How does an antibody grip a site built largely from loops, where exposed aromatic and aliphatic side chains lie among charges and open backbone? It has to cover the nonpolar surface while giving buried polar groups something in place of water. Our target, a thioredoxin family protein from Cyanophyceae, poses this problem to an antibody Fv. All structures and binding effects here are computed rather than measured.

Target: MASHTQWITLTSASFRHEVLNANTPVLVDCWASWWTAFHQINPVVCGVAIDFSRHIKFRRLDIAIAEDWADCYRIRVVPTLLFFKEGQVIERVVGGLPEADLNRKLTSLIAPKPISRSCVSCL

Starting design: VH: QVQLVQSGPEVKKPGTSMKISCKASGFTFTYANIQWVRQARGQRLEWIGWINPYDGKTNYAQKFQERVTITRDMSTSTAYMELSSLRSEDTAVYYCAADEYFQPQMEYWGQGTLVTVSS VL: DIQMTQSPSSLSASVGDRVTITCRASQSIRYVLNWYQQKPGRAPKLLIYAADELQSGVPSRFSGSGSGTDFTLTISSLQPEDFATYYCQQYKSDPRTFGQGTKLEIK

Predicted complex (target, then binder):
Amino acid sequence: MASHTQWITLTSASFRHEVLNANTPVLVDCWASWWTAFHQINPVVCGVAIDFSRHIKFRRLDIAIAEDWADCYRIRVVPTLLFFKEGQVIERVVGGLPEADLNRKLTSLIAPKPISRSCVSCL
Amino acid sequence: QVQLVQSGPEVKKPGTSMKISCKASGFTFTYANIQWVRQARGQRLEWIGWINPYDGKTNYAQKFQERVTITRDMSTSTAYMELSSLRSEDTAVYYCAADEYFQPQMEYWGQGTLVTVSS
Amino acid sequence: DIQMTQSPSSLSASVGDRVTITCRASQSIRYVLNWYQQKPGRAPKLLIYAADELQSGVPSRFSGSGSGTDFTLTISSLQPEDFATYYCQQYKSDPRTFGQGTKLEIK
């Protein structure tokens, strides 16, 4: 493998401080070790992440390992993207997004406007 | 419109090889998972393996590990499955199936390819 | 390998009946289970994924339940087009494995 920085993978222990207590918006890329076709680096998300890396944290969650958080957010299909702001899920997308759509959602995520609270909350 | 179109039926002698194609259209082949499954007459479905077209990685069921090769051609959006050292018990309908990145809950199947192994 | 055992092997039922088919895994697969319908001469059709999620375009009379090792496919009001063989499949680990099938015959 060529040397490069991997996305930080969340654990059950790290989820709270990395996502819920983050000072920036967080995009959580949910995947599963049993979904071998897509469990590697997601090229669309990786390409877009470079443009937003100063404003948004990018994290991965393996729903086969972090079962408690996967159950909390009811994630059973991968990929699933969770958009967090101020510890709340403000949007959930099942399936991958084309680059243009992902850019649009990330631009909206960093915009300075009131956040509509998600109806999905574990805490 | 998503389609997986497989190559036609084959009749093979024991000890030879067969190679089936599975051409994809209507979705992004690069971001798919292509699986191969077979079914002998009156028997349960049997999983053979998968290929990730993005990087060409494969995984095979142990039963087939020594005889199967799954490949892909990115330029034609086609997956291939080759089975060597054919035996009469390899007579079956062979299917390819795919999931895709953008709608991962969707699963598509080819029409099946009958391979008959007889002397 | 994870073994999948279905019950019954076959059954006959009338139009309008409620039908249940069970599937047991040899070890926990949590919810990582598909149900397929296969008609003679055709490829399998995915009905249910993740144990209880209905695939798009599948009639709402089909439902799935269960977790861990014990799973059920239910058809709430049997229709003539439901004559088929039904398979469960675990996809938690490779090799993915199928049950032996349940042949449903309509009286």

Binder residues carry HC or LC, for heavy or light chain; unprefixed residues belong to the target. Numbering is sequential along each chain.

At the start, HC Y101, HC F102 and HC P104 of CDR-H3 cover a mostly nonpolar surface including W35, F38, P79 and L97. HC W50 meets T36, while LC V32 and LC Y91 rest on W34. LC R30 forms salt bridges with E67 and D71, and LC D52 with R76. Each trial modifies the incumbent, the best design so far, and is compared with it.

## Trial 1

For binding to the target, HC W50H with HC P104W is predicted to be severely detrimental. In CDR-H2, histidine touches A37 but gives up tryptophan's packing and hydrogen bond with T36. HC P104 lies against W35, V78, P79 and G95; its bulky replacement meets W35 and F38. The pose shifts, and HC N33 and HC N52 lose A37. Either substitution could be responsible.

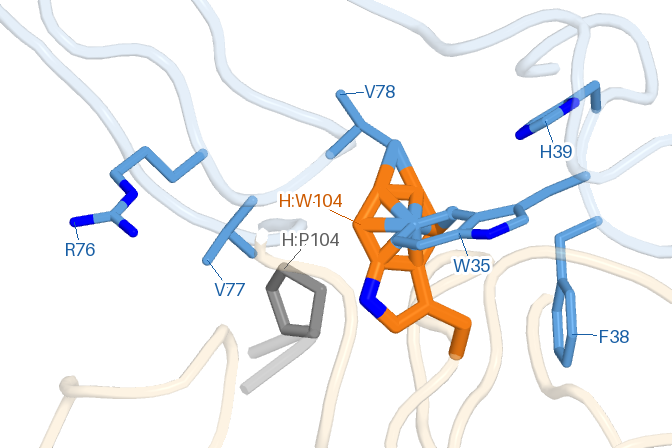
HC P104W near W35, F38 and V78, with the old binder overlaid on the new pose (old side chain gray, new orange, target blue). Here and below, any dashes link polar atoms that lie close in one sampled model; the text counts only contacts that most of the models share.

## Trial 2

Next come HC D99E and LC D52T. Predicted verdict: neutral. Either acid at HC 99 only grazes W35. Threonine in CDR-L2 forfeits the R76 salt bridge, which may be worth little once the cost of desolvating its charges is paid. The incumbent stays.

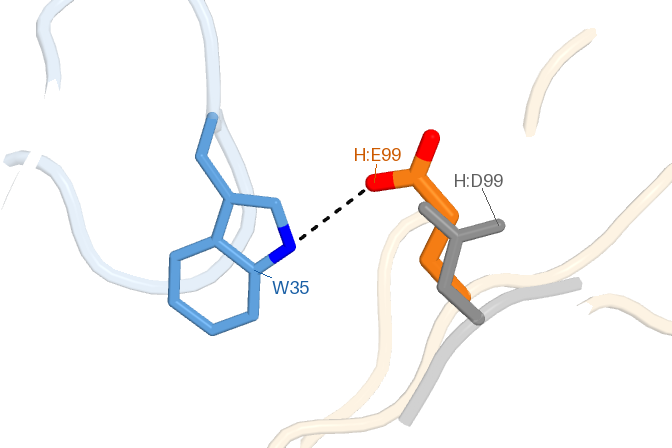
HC D99E beside W35.

## Trial 3

On this prediction, HC W50Q with LC A50E would make binding much weaker. Glutamine replaces the indole that covers T36, and glutamate replaces a methyl group against R76. Opposite charges need room and suitable geometry to pair, but the variant cannot be placed reliably, so we cannot say what fails.

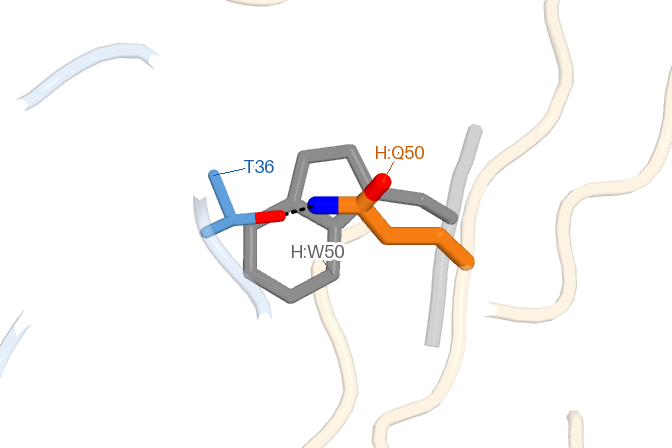
HC W50Q beside T36.

## Trial 4

Per the model, HC Y31W with HC P104N probably impairs recognition. The larger CDR-H1 ring adds N42 and V44 to its contacts with F38 and P43. Asparagine, however, loses proline's packing, and HC Y101 loses its backbone hydrogen bond with G96. Disturbing CDR-H3 plausibly outweighs the added coverage.

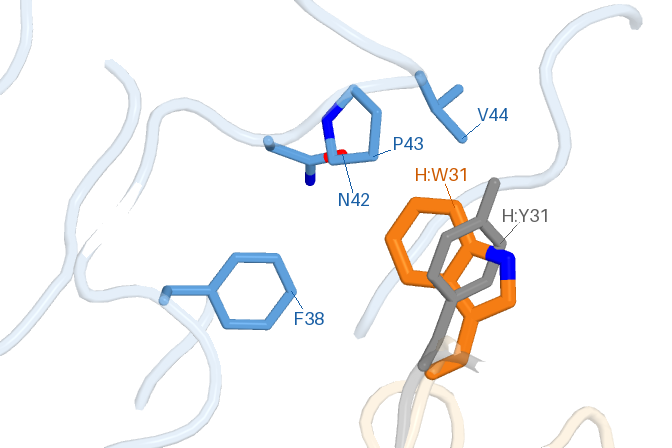
HC Y31W with F38, N42, P43 and V44.

## Trial 5

HC F102L with HC P104F is expected to be highly detrimental to binding. The pair removes an aromatic ring from G96, L97 and P98 and puts one where compact proline meets W35. No dependable pose emerges. Every replacement of HC P104 so far accompanies a loss, suggesting that its shape or rigidity matters.

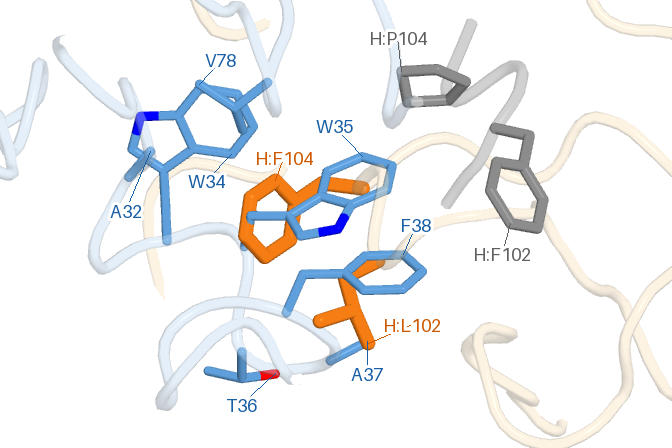
HC P104F and HC F102L, overlaid on the earlier pose, near W34, W35, F38 and V78.

## Trial 6

Consider HC Y101G with LC R30E. Computed verdict: a large loss. Glycine removes the ring lying against F38, N42 and P79, and should loosen the loop. In CDR-L1, glutamate reverses the charge that pairs with E67 and D71. Lost packing and repulsion are both plausible, though the new arrangement is too uncertain to inspect.

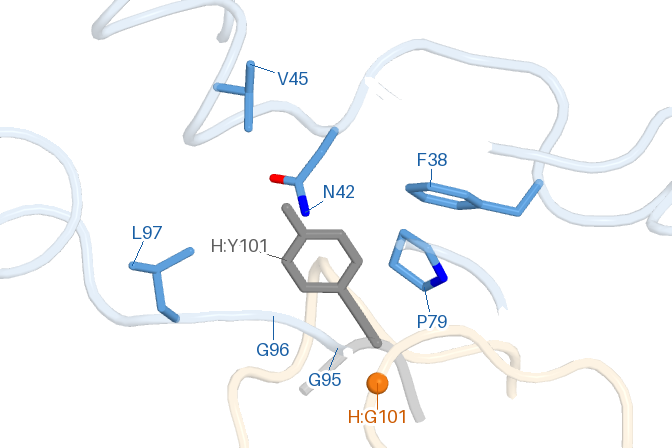
HC Y101G near F38, N42, P79 and G96.

## Trial 7

On this prediction, HC N33E with HC D99L would leave binding about the same. Glutamate keeps asparagine's contact with A37. Leucine packs against W35 and F38, where aspartate hardly reaches W35, but HC N52 stops packing against A37. Extra hydrophobic contact does not guarantee a gain, and the starting design remains the incumbent.

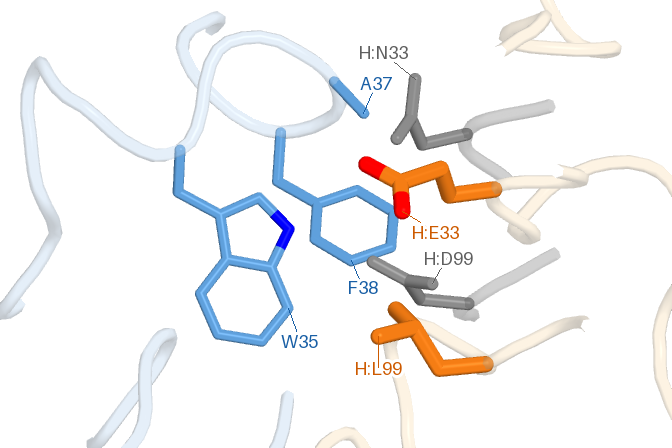
HC N33E and HC D99L with W35, A37 and F38.

## Trial 8

Per the model, LC E53I with LC D94E probably enhances recognition. Neither position, in CDR-L2 and CDR-L3 respectively, holds a stable target contact before or after. Nearby LC A50 gains a backbone hydrogen bond to R76, so the benefit may come indirectly from how CDR-L2 settles. Both substitutions are carried forward.

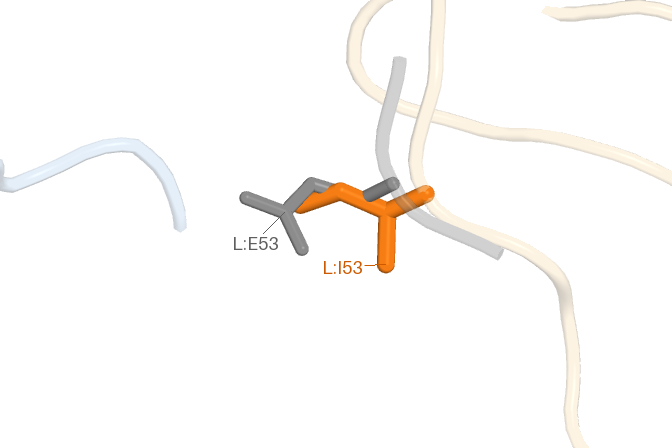
LC E53I, with no target residue close enough to draw.

## Trial 9

For binding, HC Y31L with HC N33S is predicted to be beneficial. In the incumbent, HC Y31 rests on P43 and V44, which leucine merely brushes. Serine preserves asparagine's current hydrogen bond to T36 and packing against T36 and A37, while HC Y101 lets go of N42. These contacts do not explain the gain. Both substitutions join the incumbent.

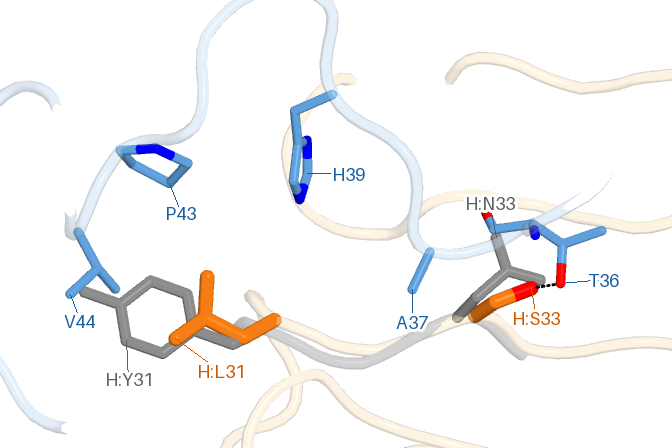
HC Y31L and HC N33S near T36, A37, P43 and V44.

## Trial 10

Now take HC F102N with LC D52E. Predicted verdict: a loss. Phenylalanine covers L97 and P98, whereas the small, polar asparagine finds no lasting partner. Glutamate keeps the salt bridge to R76, making lost nonpolar packing the likelier cause.

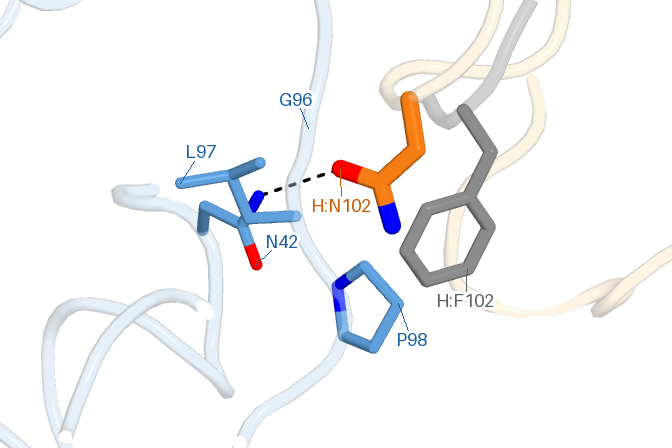
HC F102N near N42, G96, L97 and P98.

## Trial 11

As modelled, HC Y54S with LC Y31I would make binding far weaker. Serine abandons the contact between CDR-H2 and P43, while isoleucine still touches R76, now joined by LC I53. Aromatic faces suit both proline rings and arginine's flat guanidinium group, so removing either tyrosine could be costly.

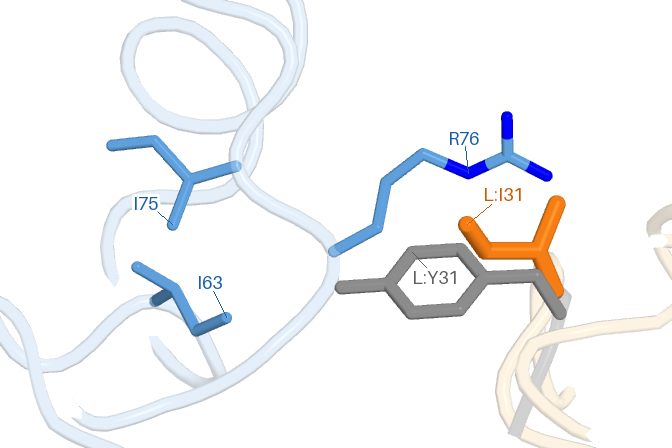
LC Y31I with I63, I75 and R76.

## Trial 12

Per the model, HC N52S with HC F102Y probably impairs recognition. HC N52 skims T36, A37 and F38; serine skims only F38. Tyrosine retains L97 and P98 and adds G96, and HC Y101 regains packing against N42. The contacts offer no clear reason for the decline.

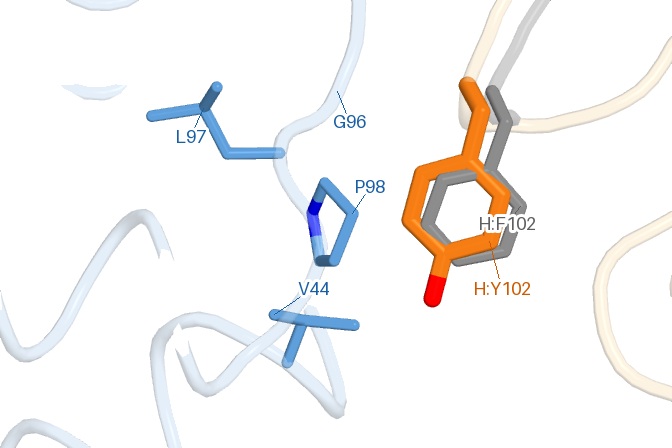
HC F102Y near V44, G96, L97 and P98.

## Trial 13

HC L31G with LC A50P is computed to be strongly detrimental to binding. Glycine loses leucine's light touch on P43 and V44. Proline lies against R76 but lacks the backbone hydrogen bond that alanine makes to it. Both substitutions change backbone freedom, so altered loop shapes may also contribute.

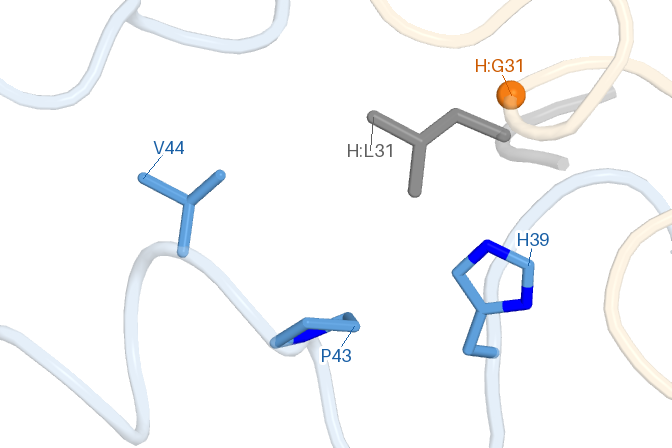
HC L31G near H39, P43 and V44.

## Trial 14

Next are HC L31Y and LC Y49Q. Modelled verdict: a gain. The restored tyrosine packs against V44, which leucine only grazes, and glutamine at framework position LC 49 keeps the V77 contact. Both are carried forward. Removing HC Y31 and restoring it have each accompanied a gain, a warning against crediting one member of a pair.

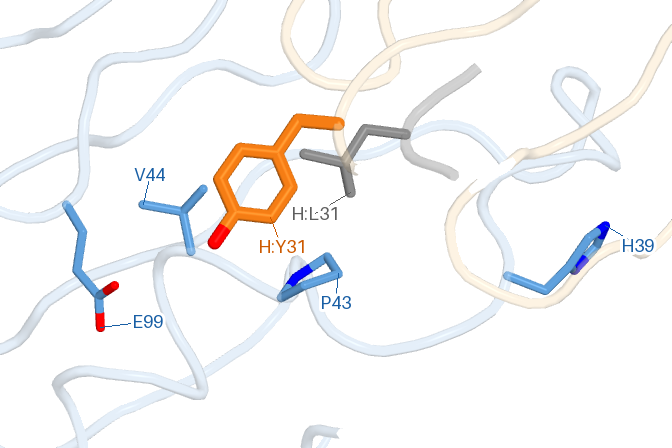
HC L31Y near H39, P43, V44 and E99.

## Trial 15

On this prediction, HC N52T with HC Y54R would make binding much weaker. Threonine touches A37 and Q40 but loses asparagine's hydrogen bond to the A37 backbone. Arginine keeps P43, adds Q40 and hydrogen-bonds to the I41 backbone. The pose shifts, moving HC Y101 off L97 and P98 toward P79. The new contacts may come at the expense of overall fit.

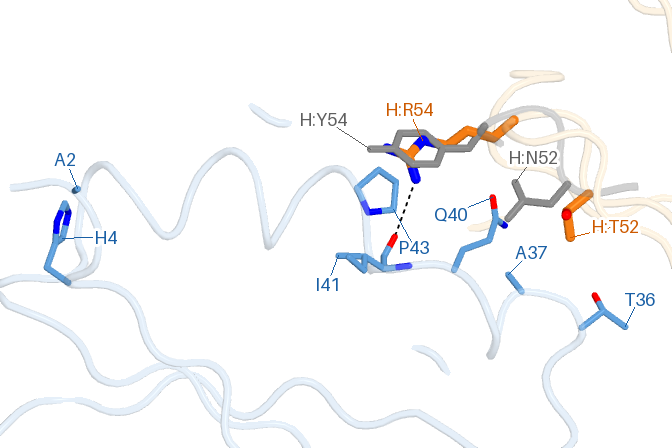
HC Y54R and HC N52T near A37, Q40, I41 and P43.

## Trial 16

Per the model, HC F102N with LC A50W probably impairs recognition severely. In this incumbent, HC F102 sits against F38 and P43, with a backbone hydrogen bond to W35; asparagine keeps only F38. Tryptophan retains alanine's R76 interactions and adds W34, V77 and V78, while LC R30 loses packing against E67. As in trial 10, removing the phenyl ring looks costly, though the added bulk may share the blame.

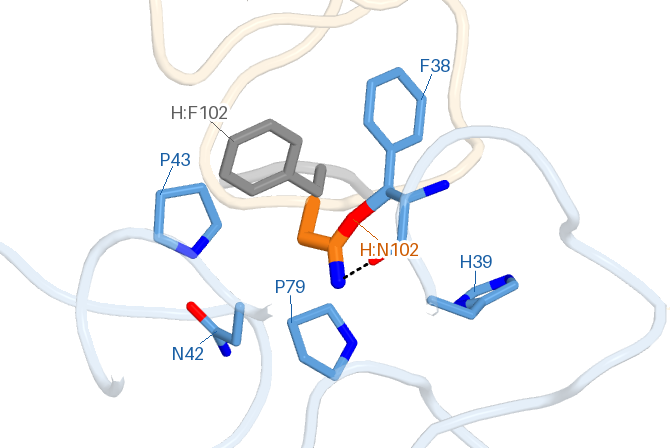
HC F102N near F38, N42, P43 and P79.

## What the target wants

The best design comes from trial 14 and is predicted to bind far better than the start, with a confidently modelled interface. It carries HC N33S, LC Y49Q, LC E53I and LC D94E.

Final design: VH: QVQLVQSGPEVKKPGTSMKISCKASGFTFTYASIQWVRQARGQRLEWIGWINPYDGKTNYAQKFQERVTITRDMSTSTAYMELSSLRSEDTAVYYCAADEYFQPQMEYWGQGTLVTVSS VL: DIQMTQSPSSLSASVGDRVTITCRASQSIRYVLNWYQQKPGRAPKLLIQAADILQSGVPSRFSGSGSGTDFTLTISSLQPEDFATYYCQQYKSEPRTFGQGTKLEIK

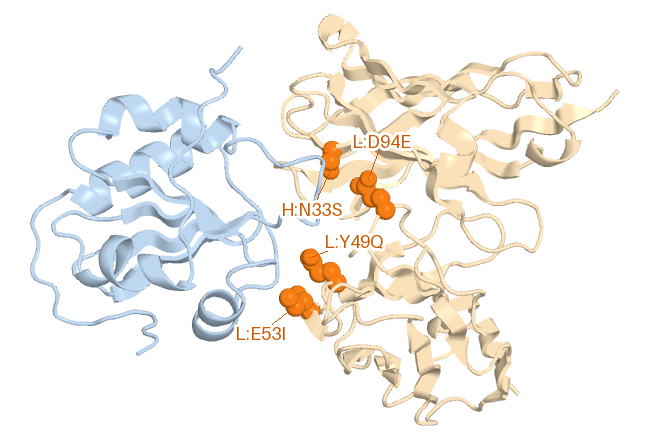
The final complex, with the target pale blue, the binder pale orange and side chains that differ from the start as orange spheres.

The predictions favor rings over the nonpolar surface: HC Y101 on G96, L97 and P98, HC F102 on F38 and P43, and compact HC P104 against W34, W35 and V78. HC W50 covers W35 through A37, HC Y54 meets P43, and LC V32 and LC Y91 cover W34.

Around this core, they favor matched polar groups. Positive LC R30 faces E67 and D71, while R76 meets aromatic LC Y31, small LC A50 and acidic LC D52, whose salt bridge appears dispensable. The amide residues HC N52 and HC Q103 hydrogen-bond to the backbone at A37 and G95, and LC E94 now bonds to T36.

HC 33 and HC 99 appear tolerant of change. The predictions disfavor replacing HC P104 or the core aromatics, reversing the charge of LC R30, and substituting HC N52 or LC A50. Because every substitution is tested in a pair, each preference remains an inference.